The target was a stress-response A/B barrel domain-containing protein from Eurotiales.

Target sequence: MAITHVVIFSFKPDISDTDREHALNSLREIKDKALHPTTGKPLAKSLTGGKNNSPKNFNQKGYQYAFTWEFDSAEDCDYYTFKDPYHSLITPVVLNAVKNVIVVDYTPGEW

Starting design, a 94-residue minibinder: SEEAERELREFNEAFYAAARDIEEAEGKPREYLVERLEELQRALDRFEALFREMGKPIELTLESALNFAYSSGMISEAVYERGLEYVEERRAAQ

Computed backbone of the complex, before any changes:
């Protein structure tokens, strides 16, 4: 079953520009660096992301960025989260930089 | 390096395991939660040291880890608030 993995977050207000850019770069590189252990192919079928540009009246919670990963299976998503060496490398970077985060997983077409 | 990569994986696994263990401390004696929080603190200290050795110093605080775990839904608000009380108690004792 395919999994769409959605992460929406805001940075800590006192984060340096360097730490912010490093975190964003690290996240953007996931598709190329988080590889399936058997096939060597990207764990994520696709990855998109960007800055939140919702109208101000929908942005009172202050979330700043969204990233969306597509995985072919829950197994691949779980491996990415818990076992993938690259994800493990960026966990401390994210812990340092992020104020708030929302994580939502769903199977496309399942309501 | 392979050693650094292994240590990073061990941290990531330990972090998610600690968040699960901290959430499971609900309804248990406070000392159980404190022990889990101290284990997490030691893991964070270890990773700060590793990143410092790599020339990429980083600050990893227990409060940041609790905020992330709560915000991402790994721990409940009740457990999160108990964890923050521990952070404040520890800070006041120093």

All structures and binding outcomes here were predicted by computer, and none was measured.

The binder's first helix lay along the target's helical stretch from Thr81 to Leu95, supplying aromatic contacts, hydrogen bonds from Asn12 and a salt bridge from Glu13. Helix 2 and the following loop gathered around target Pro92, while helix 3 reached target Lys12 and the strand at Val101.

## Mutant 1

Lys56 to Phe changed a loop residue with no steady target contact. Ser64 to Ala, in helix 3, removed a hydroxyl that hydrogen-bonded to target Lys12. Predicted binding improved, and this became the working design.

Phe56 found no steady partner, and Ala64 only grazed the target. Binder Arg9 and Asn12 gained hydrogen bonds, but the contacts at the mutated sites did not explain the improvement.

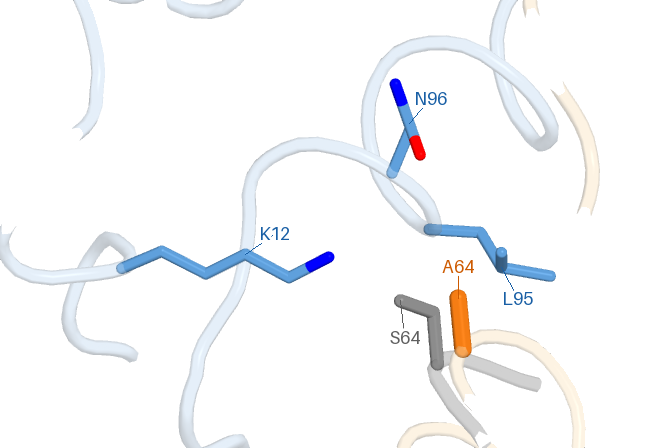
Ser64 to Ala, with the old side chain gray, the new one orange, and target Lys12, Leu95 and Asn96 blue. Each close-up shows one of several predicted models, with close polar atoms joined by dashes; a bond that most other predictions lack is treated as absent in the text.

## Mutant 2

Glu59 to Lys altered a loop residue that brushed target Asn96, and Phe68 to Leu removed a helix 3 ring resting on target Leu95 and Val101. The change was predicted to hurt binding badly and was dropped.

No reliable pose emerged. Leucine may have covered the hydrophobic patch poorly, though the charge reversal could also have mattered.

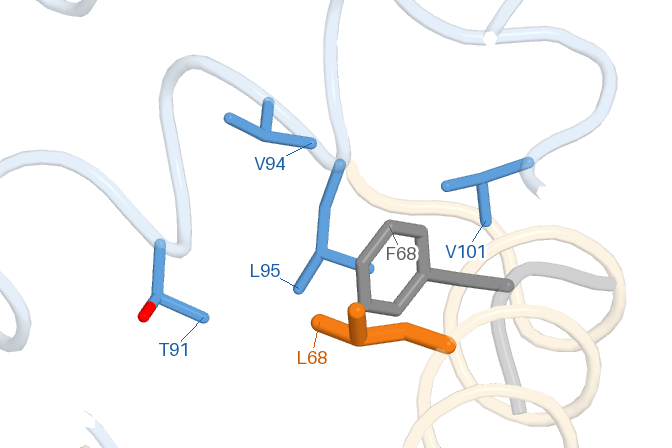
Phe68 to Leu, with target Val94, Leu95 and Val101.

## Mutant 3

Phe11 to Trp enlarged a helix 1 ring that lay against target Ser88, Thr91 and Pro92. Introducing it lowered predicted binding, so Phe11 stayed.

Tryptophan kept only the Thr91 contact, suggesting that the larger ring fitted this surface less well.

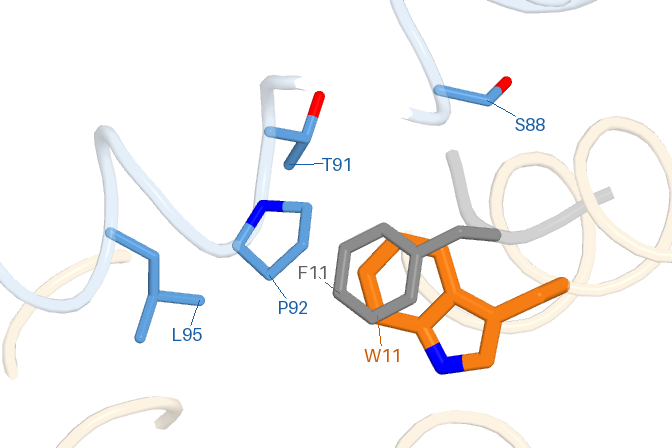
Phe11 to Trp, with target Ser88, Thr91 and Pro92.

## Mutant 4

Leu8 to Ala shortened a helix 1 side chain touching target Leu89. It left a weaker predicted binder and was set aside.

Ala8 touched target Ser88 and Leu89, but binder Phe11 lost target Thr91 and Pro92. In this background, the cost may have come from disturbed neighboring packing.

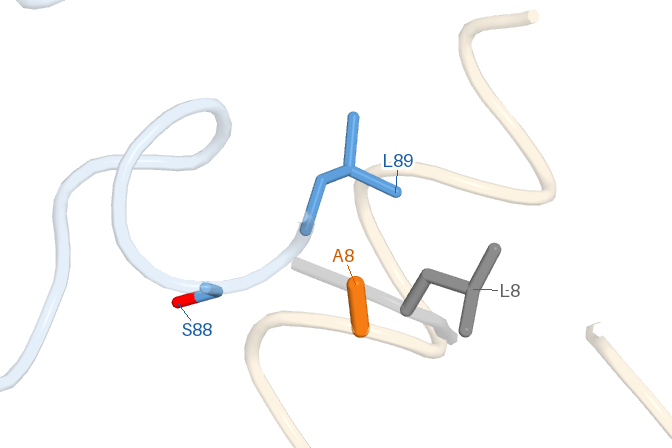
Leu8 to Ala, with target Ser88 and Leu89.

## Mutant 5

Leu8 to Ala, at the contact with target Leu89, was paired with Phe47 to Met, at a helix 2 site lacking steady contact. With both in place, computed binding was about the same as for the working design, which was retained.

Met47 reached target Pro92, and Ala8 again touched target Ser88 and Leu89. Comparison with mutant 4 suggested that flexible methionine offset the cost of alanine.

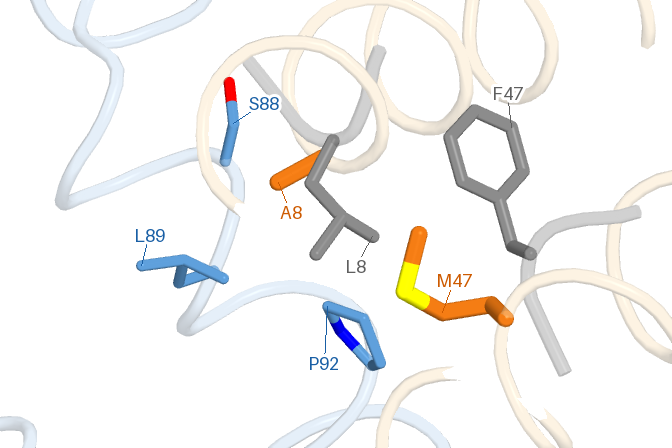
Leu8 to Ala and Phe47 to Met, with target Ser88, Leu89 and Pro92.

## Mutant 6

Ile58 to Val trimmed a loop residue lying on target Pro92 and Val93. Ser72 to Val changed a helix 3 residue skimming target Val101 and Val103. Predicted binding weakened greatly, and neither was kept.

The binder could not be placed confidently. Lost loop packing and a poorly accommodated branched side chain in the helix were both plausible causes.

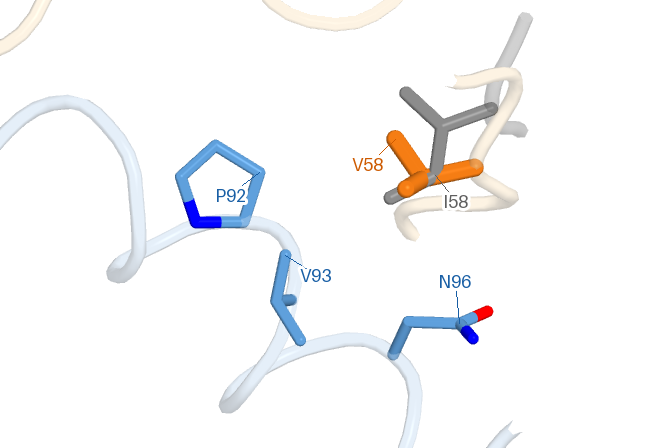
Ile58 to Val, with target Pro92, Val93 and Asn96.

## Mutant 7

Asn12 to Thr replaced a helix 1 amide hydrogen-bonded to target His87, Thr91 and the Thr81 backbone. Phe51 to Arg replaced a helix 2 ring on target Pro92. The pair severely hurt modelled binding and was discarded.

Thr12 bonded to the target's Ser88 backbone but lacked those three bonds, and Arg51 made no steady contact. Either loss could have contributed.

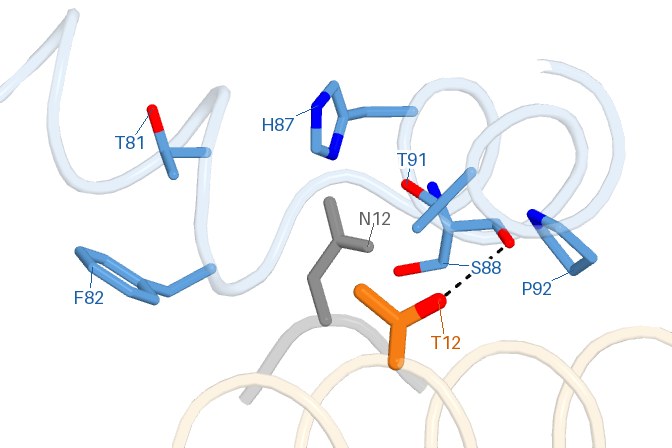
Asn12 to Thr, with target Thr81, His87, Ser88 and Thr91.

## Mutant 8

Phe11 to Leu and Phe68 to Arg removed two rings, the first on target Ser88, Thr91 and Pro92, the second on target Leu95 and Val101. Introducing them sharply lowered predicted binding, so both rings stayed.

Leu11 had no steady contact, and Arg68 held only target Leu95. A smaller side chain and a charged one probably covered this largely nonpolar surface poorly.

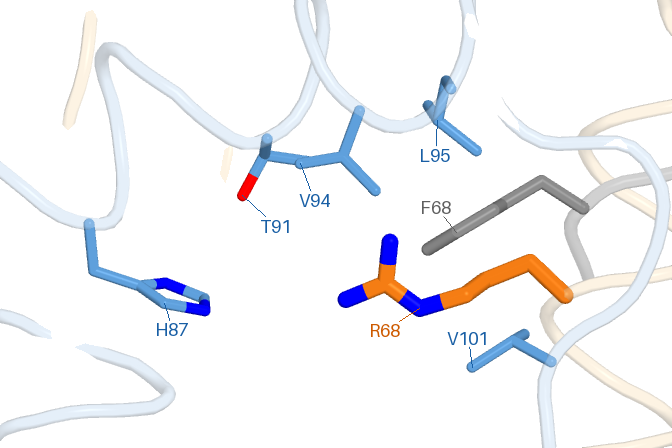
Phe68 to Arg, with target Val94, Leu95 and Val101.

## Mutant 9

Asn12 to Ile removed the amide bonded to target Thr81, His87 and Thr91. Phe68 to Tyr added a hydroxyl to the ring on target Leu95 and Val101. Together they left a much weaker predicted binder, which was dropped.

There was no dependable pose. Isoleucine's side chain cannot hydrogen-bond, a likely cost, although the tyrosine's effect was not isolated.

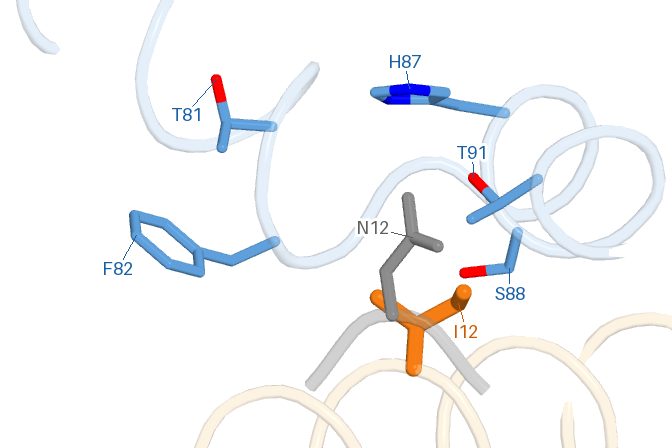
Asn12 to Ile, with the mutant laid onto the earlier design's pose beside target Thr81, His87 and Thr91.

## Mutant 10

Arg9 to Gln changed a helix 1 residue that touched target Pro85 and bonded through its backbone to target Ser88. Phe47 to Met changed one without steady contact. With both in place, predicted binding was stronger, and this became the working design.

Gln9 hydrogen-bonded to target Ser88 and the Phe82 backbone and leaned on target Lys83, while Met47 met target Pro92. A neutral amide may have suited the neighborhood of that lysine better than arginine, but the credit could not be divided.

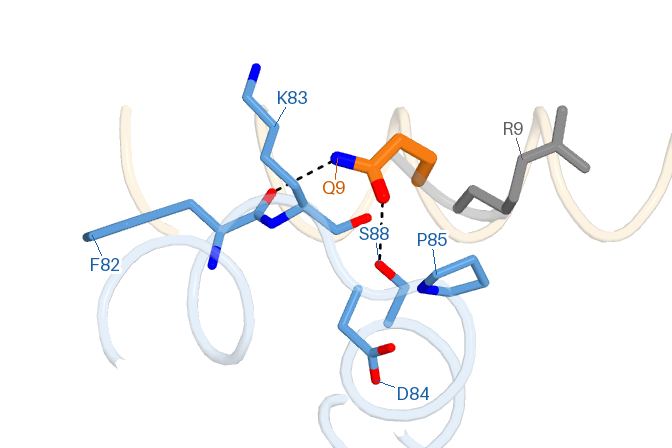
Arg9 to Gln, with target Phe82, Lys83, Pro85 and Ser88.

## Mutant 11

Glu59 to Ser and Leu60 to Arg altered the loop. The Glu59 backbone had bonded to target Asn96, and Leu60 had covered target Pro92, Leu95 and Asn96. The change was predicted to hurt binding greatly and was rejected.

No trustworthy pose remained. Placing a charge in a hydrophobic contact was a plausible cause.

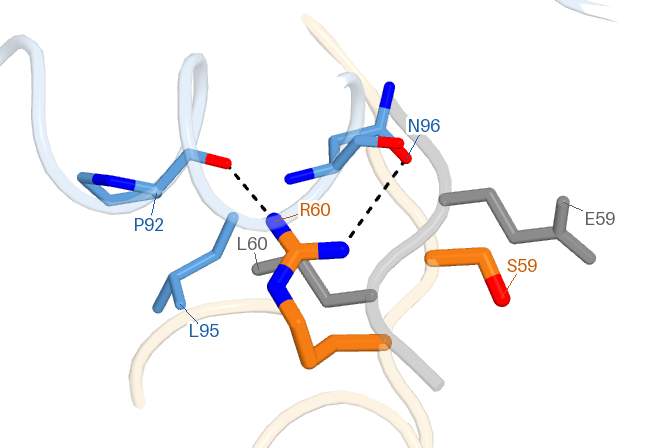
Leu60 to Arg and Glu59 to Ser, with target Pro92, Leu95 and Asn96.

## Mutant 12

Ile58 to Leu moved the branch of a loop side chain touching target Pro92 and Asn96. Introducing it left predicted binding about level, and Ile58 stayed.

Leucine kept both contacts, suggesting that this site tolerated either branching pattern.

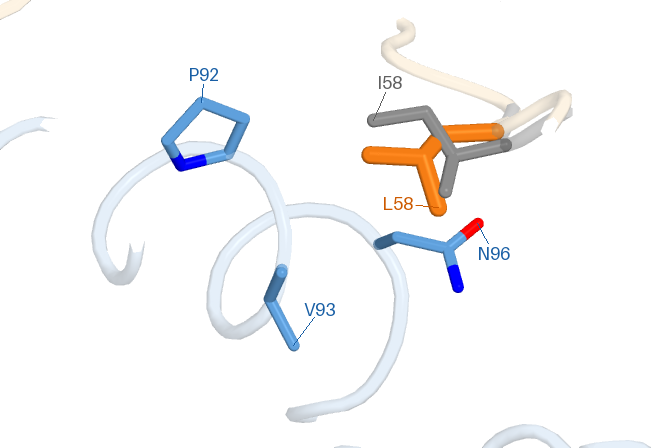
Ile58 to Leu, with target Pro92, Val93 and Asn96.

## Mutant 13

Gln9 to Thr shortened the residue bonded to target Phe82 and Ser88. Tyr16 to Glu replaced a helix 1 ring on target Thr81, Phe82 and His87. They left a far weaker predicted binder and were not kept.

The pose was uncertain. Shorter reach at position 9, or a charge replacing aromatic packing at 16, could have been responsible.

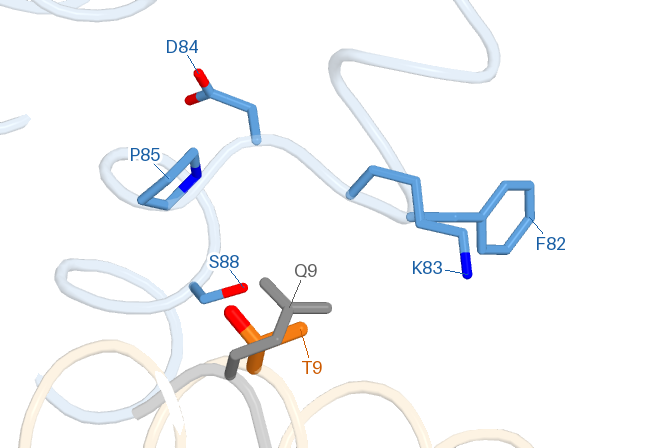
Gln9 to Thr, with target Phe82, Lys83 and Ser88.

## Mutant 14

Leu8 to Ala shortened a residue now touching target Ser88 and Leu89. Ala64 to Ser restored the starting residue where alanine had grazed target Lys12 and Leu95. With both in place, computed binding was stronger, and both were carried forward.

Ala8 kept its two contacts, and Ser64 regained the hydrogen bond to target Lys12. That bond may have helped, while Met47 perhaps made alanine tolerable, as in mutant 5.

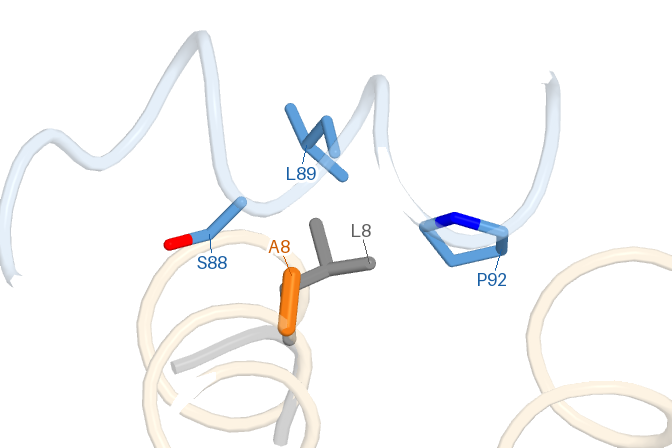
Leu8 to Ala, with target Ser88, Leu89 and Pro92.

## Mutant 15

Leu44 to Asp and Phe51 to Pro both fell in helix 2. Leu44 had brushed target Leu95, and Phe51 had rested on target Pro92 and Val93. Predicted binding weakened sharply, and the pair was dropped.

Neither new residue held a steady contact. Proline and a charge at a hydrophobic site may each have disrupted the helix or its packing.

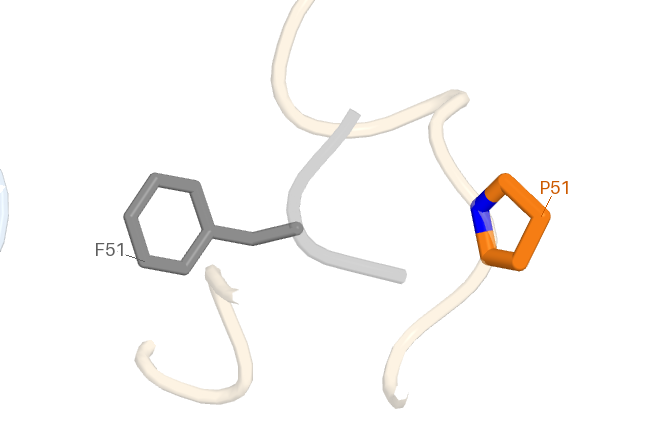
Phe51 to Pro, with the old binder laid onto the new pose and no target residue near enough to draw.

## Mutant 16

Phe11 to Ser removed the ring on target Pro92 and Leu95, and Tyr16 to Leu the ring on target Thr81 and Phe82. The change badly hurt modelled binding and was discarded.

Ser11 had no steady partner, Leu16 kept only target Phe82, and binder Asn12 lost two bonds to the target backbone. The rings may have helped seat helix 1 for those bonds.

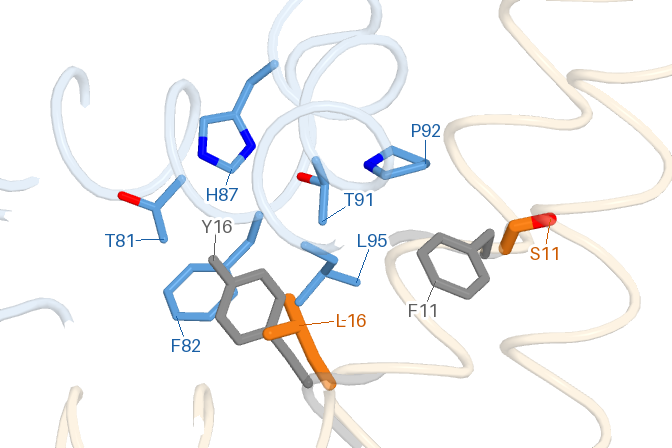
Tyr16 to Leu and Phe11 to Ser, with target Thr81, Phe82, Pro92 and Leu95.

## Mutant 17

Glu13 to Gln neutralized the helix 1 residue salt-bridged to target Lys83. Ala65 to Ser changed a helix 3 residue in faint contact with target Leu95. Introducing them left predicted binding essentially intact, and neither was adopted.

Gln13 bonded to the target's Phe82 backbone, possibly compensating for the salt bridge, while Ser65 stayed peripheral.

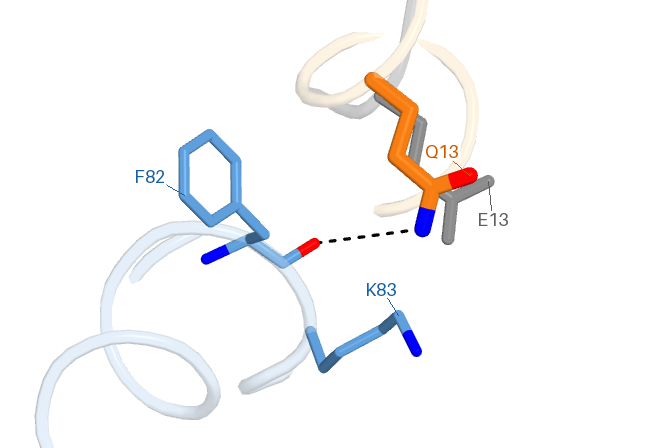
Glu13 to Gln, with target Phe82 and Lys83.

## Mutant 18

Phe51 to Met replaced the helix 2 ring on target Pro92 and Val93. It left a stronger predicted binder and was kept.

Met51 retained target Pro92. Binder Met54 gained target Leu89 and binder Phe68 gained target Val98, although the loop lost some contacts. A flexible, nonpolar side chain may have let the helices settle more favorably.

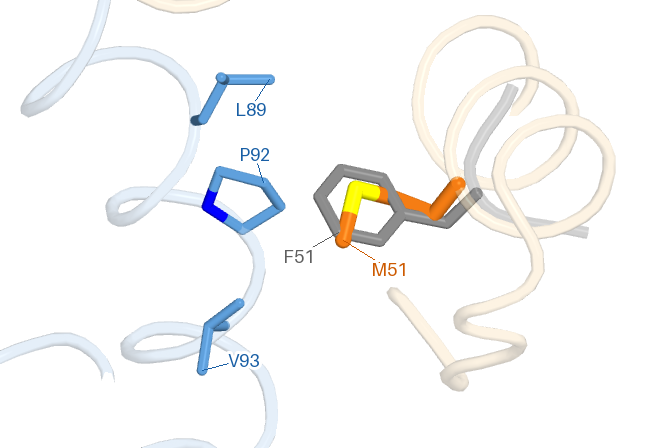
Phe51 to Met, with target Leu89, Pro92 and Val93.

## Final design

Mutant 18 was the best overall, with a confidently modelled interface and far better predicted binding than the start. It carried Leu8 to Ala, Arg9 to Gln, Phe47 to Met, Phe51 to Met and Lys56 to Phe, whose ring now touched target His22.

Final sequence: SEEAEREAQEFNEAFYAAARDIEEAEGKPREYLVERLEELQRALDRMEALMREMGFPIELTLESALNFAYSSGMISEAVYERGLEYVEERRAAQ

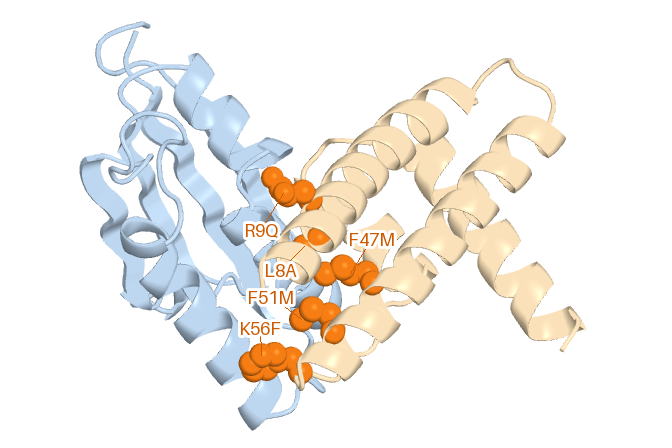
The final complex, with the target pale blue, the binder pale orange and side chains that differ from the start as orange spheres.

## What the target wanted

The predictions favored nonpolar cover from target Pro92 and Leu95 across to Val101: phenylalanine at binder positions 11 and 68, methionine at 47 and 51, isoleucine or leucine at 58, and leucine at 60. Around target Thr81 to Thr91, they favored hydrogen-bonding amides at binder positions 9 and 12, beside an aromatic ring at 16. Binder Ser64 supplied a bond to target Lys12, the salt bridge from position 13 appeared replaceable, and Ala8 was tolerated only alongside Met47.

The predictions disfavored tryptophan at binder position 11. They also went against mutants that lost Asn12, removed the rings at 11, 16 or 68, or put charge or proline at hydrophobic sites, though those warnings all came from paired mutations.